# A helical minibinder against a bacterial porin family protein

Our target was a porin family protein from Betaproteobacteria. The site lay mostly along its β-strands, on a surface rich in aromatic and other nonpolar side chains, bordered by polar loops and a helical stretch near the N-terminus.

Here is the target sequence: MKTSSTLLALALSAATWTGAQAQTIYPSTTDYYFEVGLVPMEIREGGQIFKPTGMRLILGKNLNSNLAFEGMYAFSLSTDKQPTFDAKSDQYGLFFKPKIVISDATDVFARIGYGSSSVTSSAQGSKTISDWTYGLGIQTRFNSDLFGQLDYMTYANKDGLWVRGVGLSLGLRFN

And here is the starting design, a three-helix minibinder of 76 residues: DPAAERLRRQARHMLDVVRGGRRYFNEQNAGDDDEAYKARIRRIFDAIEAFLQQIIDHPEENHEEAAAELPATVLS

Backbone model:
Amino acid sequence: MKTSSTLLALALSAATWTGAQAQTIYPSTTDYYFEVGLVPMEIREGGQIFKPTGMRLILGKNLNSNLAFEGMYAFSLSTDKQPTFDAKSDQYGLFFKPKIVISDATDVFARIGYGSSSVTSSAQGSKTISDWTYGLGIQTRFNSDLFGQLDYMTYANKDGLWVRGVGLSLGLRFN
Amino acid sequence: DPAAERLRRQARHMLDVVRGGRRYFNEQNAGDDDEAYKARIRRIFDAIEAFLQQIIDHPEENHEEAAAELPATVLS
């Protein structure tokens, strides 16, 4: 159930975004990008702390030089193994990404959006929370197609579940 | 076409990174009994790698439609 609502929101948002620009005779030429990232995460649930390392996938669309829209999916690359149980997580979300150019190759940016985080453990089963998702980061362009990015995101902070992570990402811009 | 050749090279770099992530995932999860989870993540890697390979193979083309379809493929 949890994944069905988020999947629908992601699909509808992607379709709506493309469709909203197609009302005119203008070509829908936009600068798309794909990011892959390594996300060491800190997850707190009750009094317990889990630190699984995740992989984050983002597909984004630059609306202009100062704003992008993004869809995200993240999952655990490795399970955080505790003495009495194992834990893993996945997340998905939709974000707006406002950006400010601070030098020829470097932007600072924020993300703000809404997402769903699921934490699964062998001892306690699965818990899913939908919440505001936000963060800050810095992006540096290596060339016209490739960029690197470092960010810090809060994915959830609700109902005793707290999910944050640093993200180190490589991005590819394309048509 | 210099721009297309540049894109092809950078997409190859990205594909190499994604493949590295797949190898790491497989190594770290080799003993994990959750076969449904592992199968789902493998399908995600397959979809992403196919998308990047399309860019590598046809860097002059517009990839907007493939990009728009990717979320549905990844999340199916």
């Amino acid at each position: 159930m949890k994944t069905s609502s988020t999947l629908l929101a992601l699909a509808l948002s992607a379709a709506t975004w493309t469709g909203a620009q197609a009302q005119t005779i203008y070509p829908s030429t936009t600068d798309y990008y794909f990011e892959v990232g390594l996300v060491p995460m800190e997850i707190r649930e009750g009094g317990q702390i889990f630190k699984p390392t995740g992989m984050r996938l983002i597909l984004g669309k630059n609306l202009n030089s100062n704003l992008a829209f993004e869809g995200m999916y993240a999952f655990s690359l490795s399970t955080d193994k505790q003495p009495t149980f194992d834990a893993k997580s996945d997340q998905y979300g939709l974000f707006f990404k406002p950006k400010i150019v601070i030098s020829d190759a470097t932007d600072v940016f924020a993300r703000i959006g809404y997402g769903s985080s699921s934490v699964t453990s062998s001892a306690q089963g699965s818990k899913t929370i939908s919440d505001w998702t936000y963060g800050l980061g810095i992006q540096t362009r290596f060339n016209s197609d490739l960029f690197g990015q470092l960010d810090y995101m809060t994915y959830a902070n609700k109902d005793g579940l707290w999910v944050r992570g640093v993200g180190l990402s490589l991005g590819l811009r394309f048509n | 076409d210099p721009a297309a050749e540049r894109l092809r090279r950078q997409a190859r770099h990205m594909l190499d990174v994604v493949r590295g992530g797949r190898r790491y995932f497989n190594e770290q999860n080799a003993g994990d009994d959750d076969e449904a989870y592992k199968a789902r993540i493998r399908r995600i890697f397959d979809a992403i790698e196919a998308f990047l390979q399309q860019i590598i193979d046809h860097p002059e083309e517009n990839h907007e439609e493939a990009a728009a379809e990717l979320p549905a493929t990844v999340l199916s």

All the structures and binding effects were predicted by models, so experiments might tell a different story. Each trial edited the best design available at that point, which I'll call the parent sequence, and was compared with it.

## The target's C-terminus and the patch around K88 and D90

Let's begin with H63->Y, in the binder loop leading into helix 3. The histidine rested against the target's F174 and made a backbone-to-backbone hydrogen bond with its N175. The edit was predicted to weaken binding. Tyrosine kept both interactions, and the binder's I41 even gained a contact with the target's Y73, so the contacts offered no explanation.

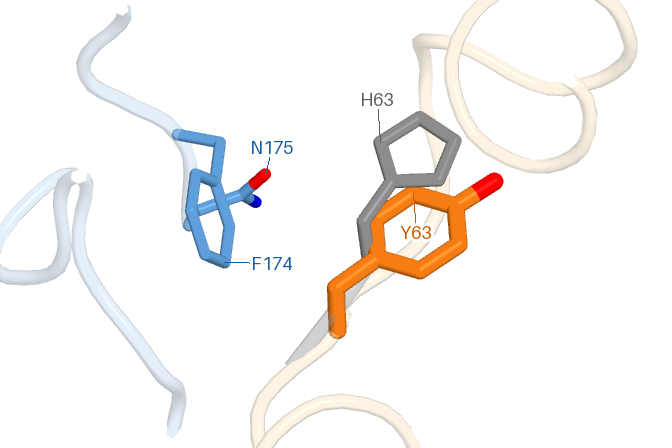
H63->Y beside the target's F174 and N175, with the old side chain in gray, the new one in orange and target residues in blue. Here and below, any dashes link polar atoms that lie close in one sampled model; only those that persist from model to model count as bonds in the text.

The second trial was D32->E/R40->E. The binder's D32, in the loop after helix 1, formed a salt bridge with the target's K88. R40, on helix 2, formed one with the target's D90 and hydrogen-bonded to its Y73. This variant was predicted to bind far worse. The binder shifted, E32 only grazed K88, and E40 had no lasting partner. Putting a negative charge where a positive one had paired with D90 was a plausible cause, though the two edits could not be separated.

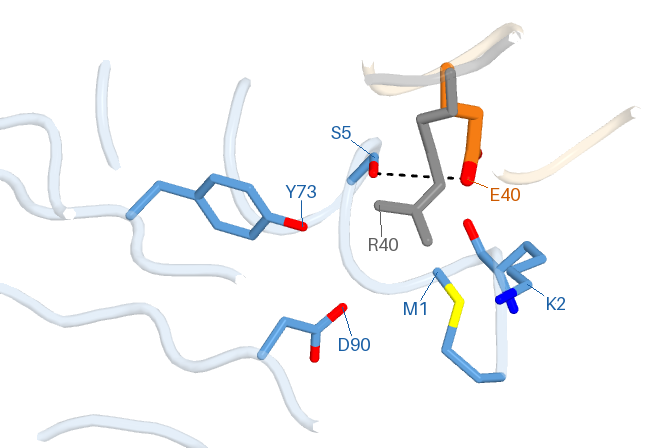
R40->E, shown with the target's Y73 and D90 and its N-terminal M1, K2 and S5.

Next came R40->A alone, which trimmed the side chain that reached the target's Y73 and D90 to a methyl group. Predicted binding weakened sharply, and the binder could no longer be placed with confidence. Since alanine brings no opposing charge, I take this to mean that losing the arginine was damaging in itself, probably because its long, charged side chain tied helix 2 to this polar patch.

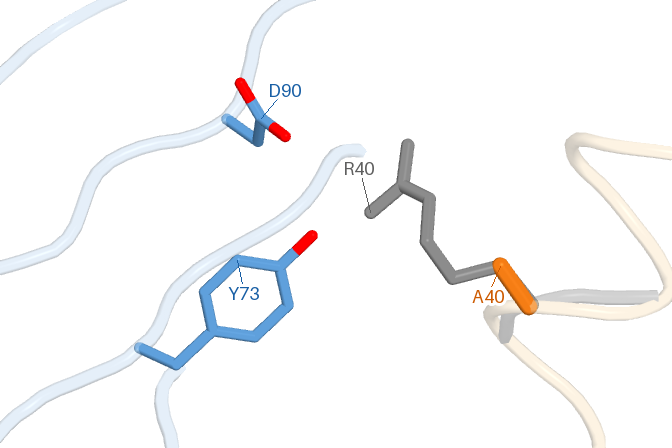
R40->A laid onto the parent's pose, with the target's Y73 and D90.

The fourth trial, D32->E/A68->F, lengthened the acid that paired with the target's K88 and enlarged a helix 3 alanine that had no regular target contact. The result was predicted to bind much worse. In a shifted pose, E32 paired with the target's K51, and F68 only brushed its L172. The binder's D34 and Y37 lost hold of K88, and R40 lost its salt bridge to D90. Either edit might have displaced the binder.

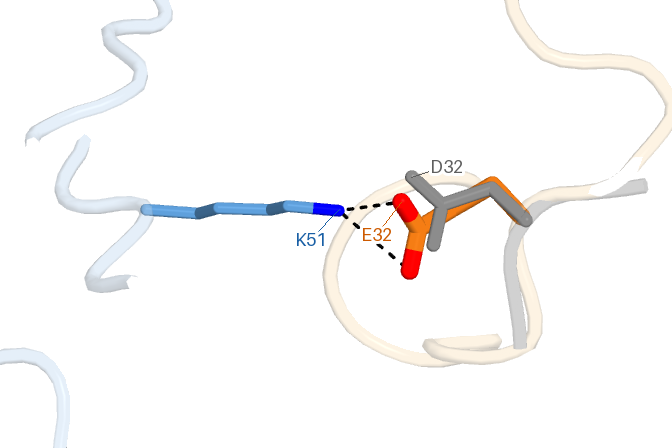
D32->E near the target's K51, with the parent binder laid onto the new pose.

## Helices 2 and 3 against the strands

Now consider F45->M, on helix 2, where the phenylalanine lay against the target's M55 and F75. Predicted binding was essentially unchanged. Methionine touched the same residues, while the binder's V17, V18 and I41 picked up contacts with the target's V36, F34 and Y73, respectively. A flexible nonpolar side chain could apparently stand in for the ring. With no gain, we kept the parent sequence.

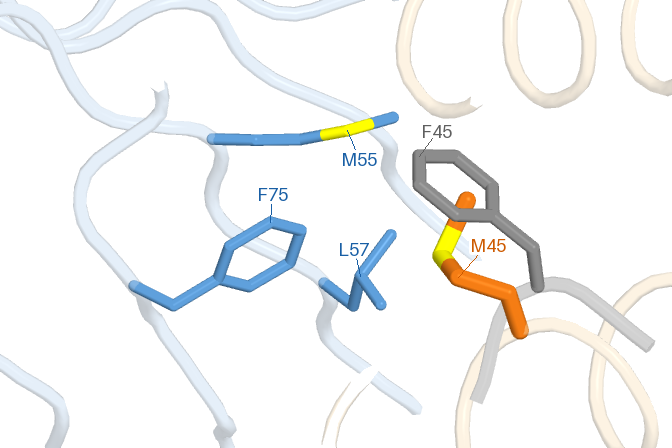
F45->M among the target's M55, L57 and F75.

I41->L/F45->Y changed that position together with its neighbor one turn away. Both original residues touched the target's F75, and F45 also touched its M55. The pair was predicted to weaken binding severely, and no reliable pose emerged. Leucine branches differently from isoleucine, and tyrosine adds a polar hydroxyl. Either could have upset a snug nonpolar contact, and this trial alone could not say which.

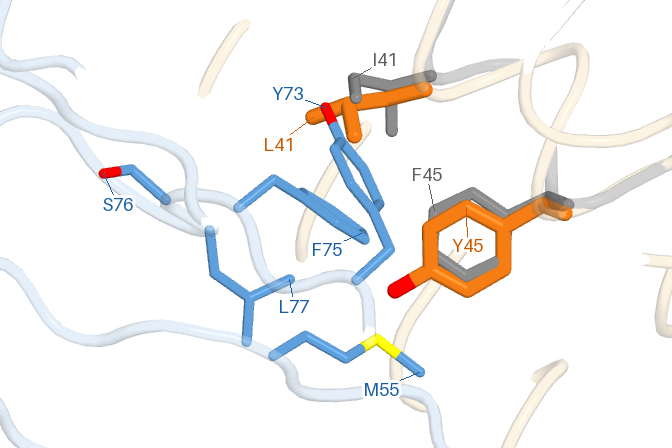
I41->L/F45->Y laid onto the parent's pose, with the target's M55, Y73, F75, S76 and L77.

Then we had Y37->V/A67->V. On helix 2, Y37 leaned on the target's K88 and hydrogen-bonded to the backbone of its S76. On helix 3, A67 sat against the target's Y32 and F174. This design was predicted to bind far worse, and its position on the target was uncertain. Valine may have been too short at 37 or too bulky at 67, and it is also a poorer helix former than alanine.

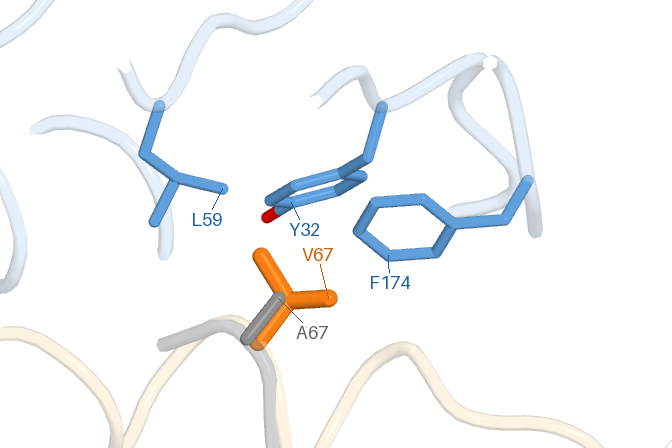
A67->V laid onto the parent's pose, with the target's Y32, L59 and F174.

L75->I concerned the end of helix 3, where the binder's leucine touched the target's Y73. The variant was predicted to bind about as well as the parent sequence and was not kept. Isoleucine made no consistent contact with the target, which suggested that the leucine's contact had contributed little.

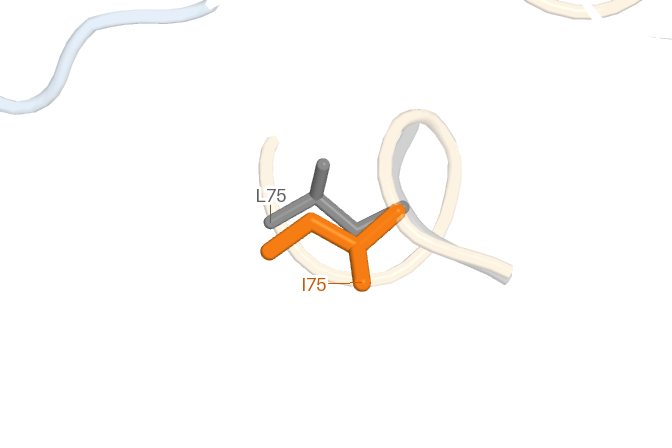
L75->I with the parent binder laid onto the new pose, where no target residue is close enough to be drawn.

## Along helix 1

Near the start of helix 1, the edit was R6->K. The arginine hydrogen-bonded to the target's S144 and lay against its D145, forming a salt bridge. Binding was predicted to weaken. Lysine made only glancing contact with either residue, despite carrying the same charge. Arginine's greater reach and its broad guanidinium group, which can donate several hydrogen bonds, probably suited this loop better.

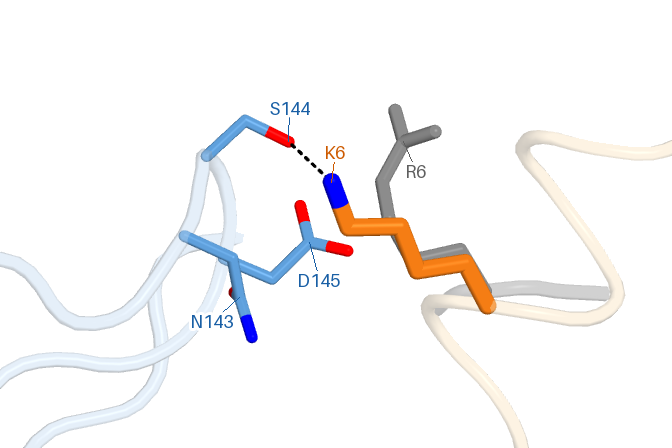
R6->K beside the target's N143, S144 and D145.

At the other end of the helix, Q28->W replaced a glutamine that rested on the target's S78. This one was predicted to bind far worse, with no trustworthy placement of the binder. That left no new contacts to inspect, but a large, rigid indole may simply not have fitted beside this loop.

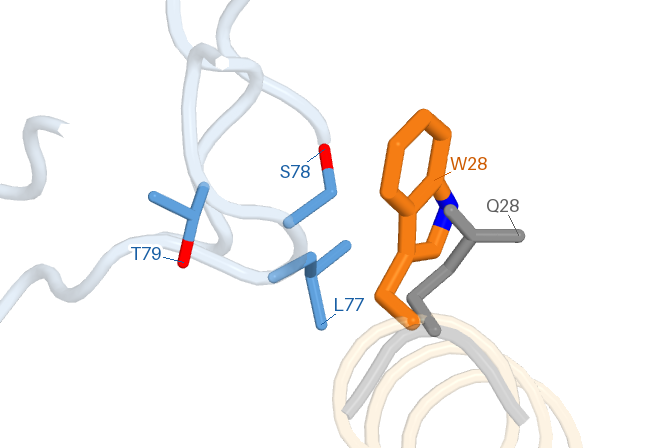
Q28->W laid onto the parent's pose, with the target's L77, S78 and T79.

In the middle of helix 1 we tried V17->F. The valine only just reached the target's V36 and L170. The edit was predicted to strengthen binding. Phenylalanine settled against the target's V36 and L38, and the binder's I48 and V74 gained contacts with the target's L57 and Y73, respectively. The likely reason is that the ring filled space over a nonpolar surface that valine was too small to cover. This design became the parent sequence.

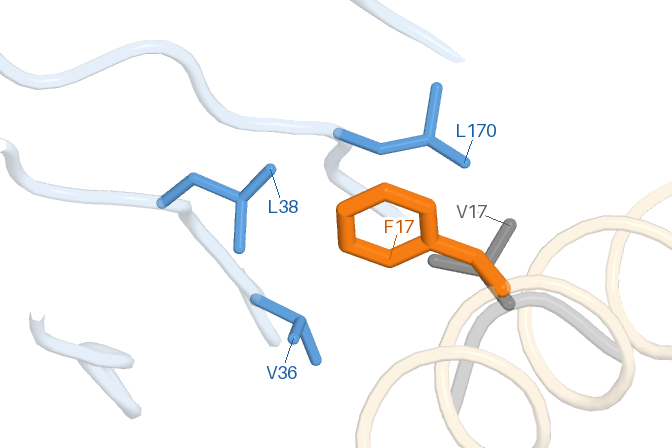
V17->F with the target's V36, L38 and L170.

## Around the target's F75 and F34

With F17 in place, the next trial was F45->Y on its own, at the helix 2 ring that touched the target's M55 and F75. It was predicted to weaken binding drastically, and the model found no convincing pose. So tyrosine could do the damage without I41->L. Given that methionine had been tolerated, the position seemed to need a nonpolar side chain, with either no room or no hydrogen-bond partner for a hydroxyl.

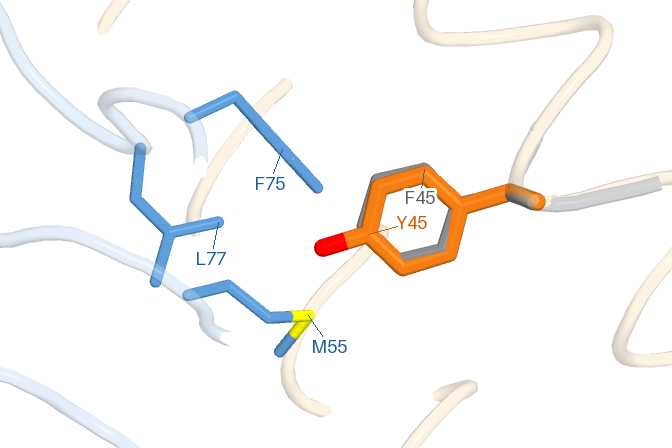
F45->Y laid onto the parent's pose, with the target's M55, F75 and L77.

I48->V shortened a helix 2 residue that contacted the target's F34 and L57. It made no appreciable difference to predicted binding. Valine kept F34 and lost L57, while the binder's F51 and L70 came into contact with F34, perhaps making up the loss. The parent sequence stayed as it was.

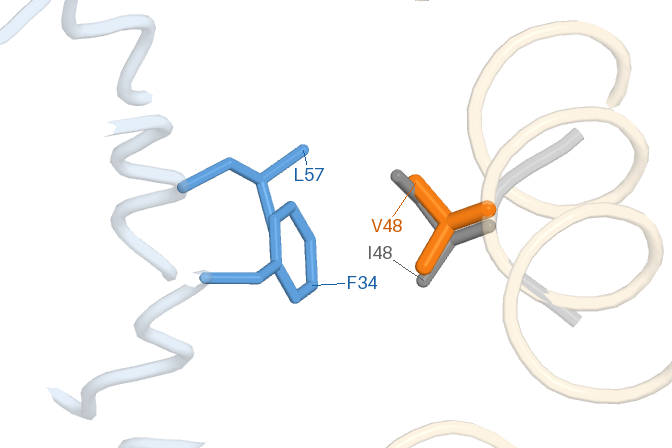
I48->V beside the target's F34 and L57.

Y37->H/L70->M involved the tyrosine that engaged the target's K88 and S76 backbone, and a helix 3 leucine that scarcely reached its F34. The variant was predicted to bind much like the parent sequence, so it was set aside. Histidine kept the K88 contact without the hydrogen bond, and methionine lay against F34. Perhaps a ring at 37 was enough, or perhaps a loss there was offset at 70.

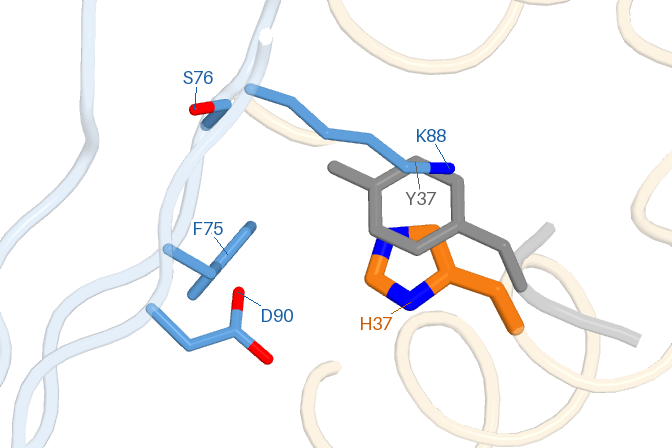
Y37->H with the target's F75, S76, K88 and D90.

## The loops and edges of the interface

D32->V/E61->R altered both binder loops. D32 had its salt bridge to the target's K88, and E61 was in marginal contact with its N175. Predicted binding stayed about level, and neither edit was carried forward. Valine merely grazed the target's T79, and arginine remained at the fringe of N175. The D32 salt bridge therefore looked dispensable, possibly because the binder's D34 could also pair with K88.

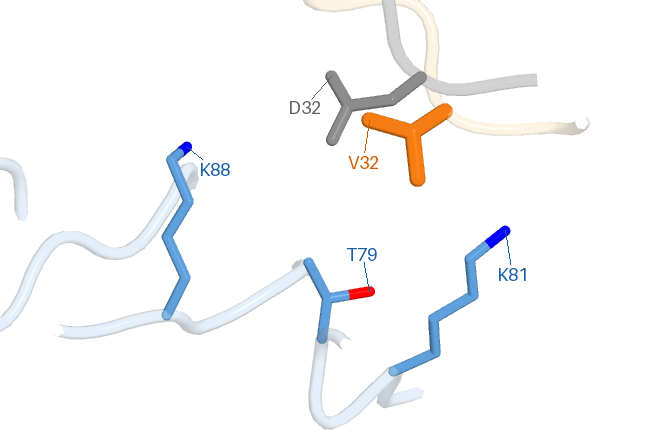
D32->V near the target's T79, K81 and K88.

Then came F51->M/E64->D. On helix 2, F51 touched the target's F174. On helix 3, E64 touched the target's A20 and Y32 and hydrogen-bonded to that tyrosine. This combination was predicted to bind worse. The pose moved, M51 lay on the target's F34 instead, and D64 found no stable partner. The binder's N62 gained a backbone hydrogen bond to N175, but its Q10 lost the target's N143 and D145, and its V18 lost V36. Aspartate may have been too short to reach Y32, although the missing ring at 51 could equally have mattered.

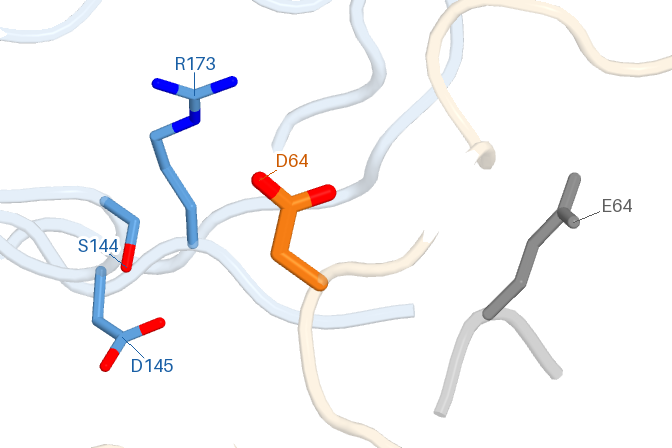
E64->D with the target's S144, D145 and R173, and the parent binder laid onto the new pose.

Q10->D/F25->Y took us back to helix 1. Q10 lay against the target's N143, D145 and L146, and F25 against its L77. The variant was predicted to bind better, and it became the parent sequence. D10 hydrogen-bonded to N143 and still touched D145 and L146, while Y25 stayed on L77. The binder's R6 gained a contact with N143, and its Y37 traded the hydrogen bond to S76 for one to the target's D90. These rearrangements may have outweighed the repulsion expected between D10 and D145, but neither edit was tested alone.

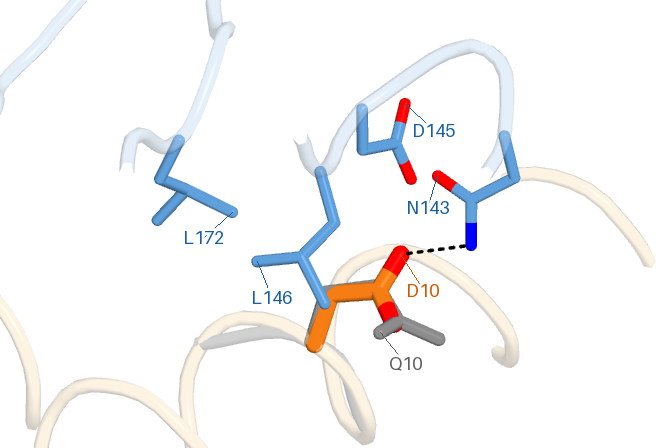
Q10->D among the target's N143, D145, L146 and L172.

## What this target wants from a binder

The best design overall carried Q10->D/V17->F/F25->Y. It was predicted to bind better than the starting design, and its interface was modelled with confidence.

Its sequence was: DPAAERLRRDARHMLDFVRGGRRYYNEQNAGDDDEAYKARIRRIFDAIEAFLQQIIDHPEENHEEAAAELPATVLS

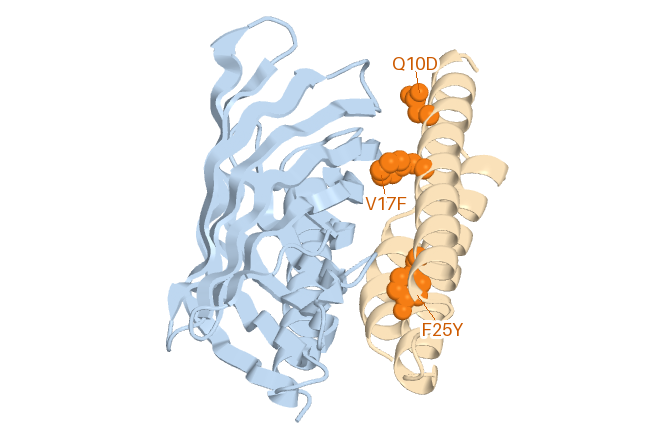
The final complex, with the target in pale blue, the binder in pale orange and the side chains that differ from the start as orange spheres.

So what should you take away? The predictions favored a broad nonpolar face against the strands. The binder's M14, F17 and V18 covered the area around the target's V36, and phenylalanine at 17 was the one edit that improved predicted binding by itself. On helix 2, I41 and F45 met the target's F75, I48 met its F34, and F51 and I55 met its F174. Position 45 accepted phenylalanine or methionine, and 48 accepted isoleucine or valine.

Around that face, the predictions favored arginine at binder position 40, facing the target's Y73 and D90, and at 6, facing its S144 and D145. They also favored D10 with Y25 as a pair, a ring at 37, and keeping Q28 and H63. The contacts of the binder's D32 and L75 appeared to matter less.

The things to avoid, by these predictions, were tyrosine at binder position 45 or 63, tryptophan at 28, and replacing either of those arginines, even with lysine in the case of R6. D32->E/A68->F, Y37->V/A67->V and F51->M/E64->D were disfavored too, though only ever tested as pairs.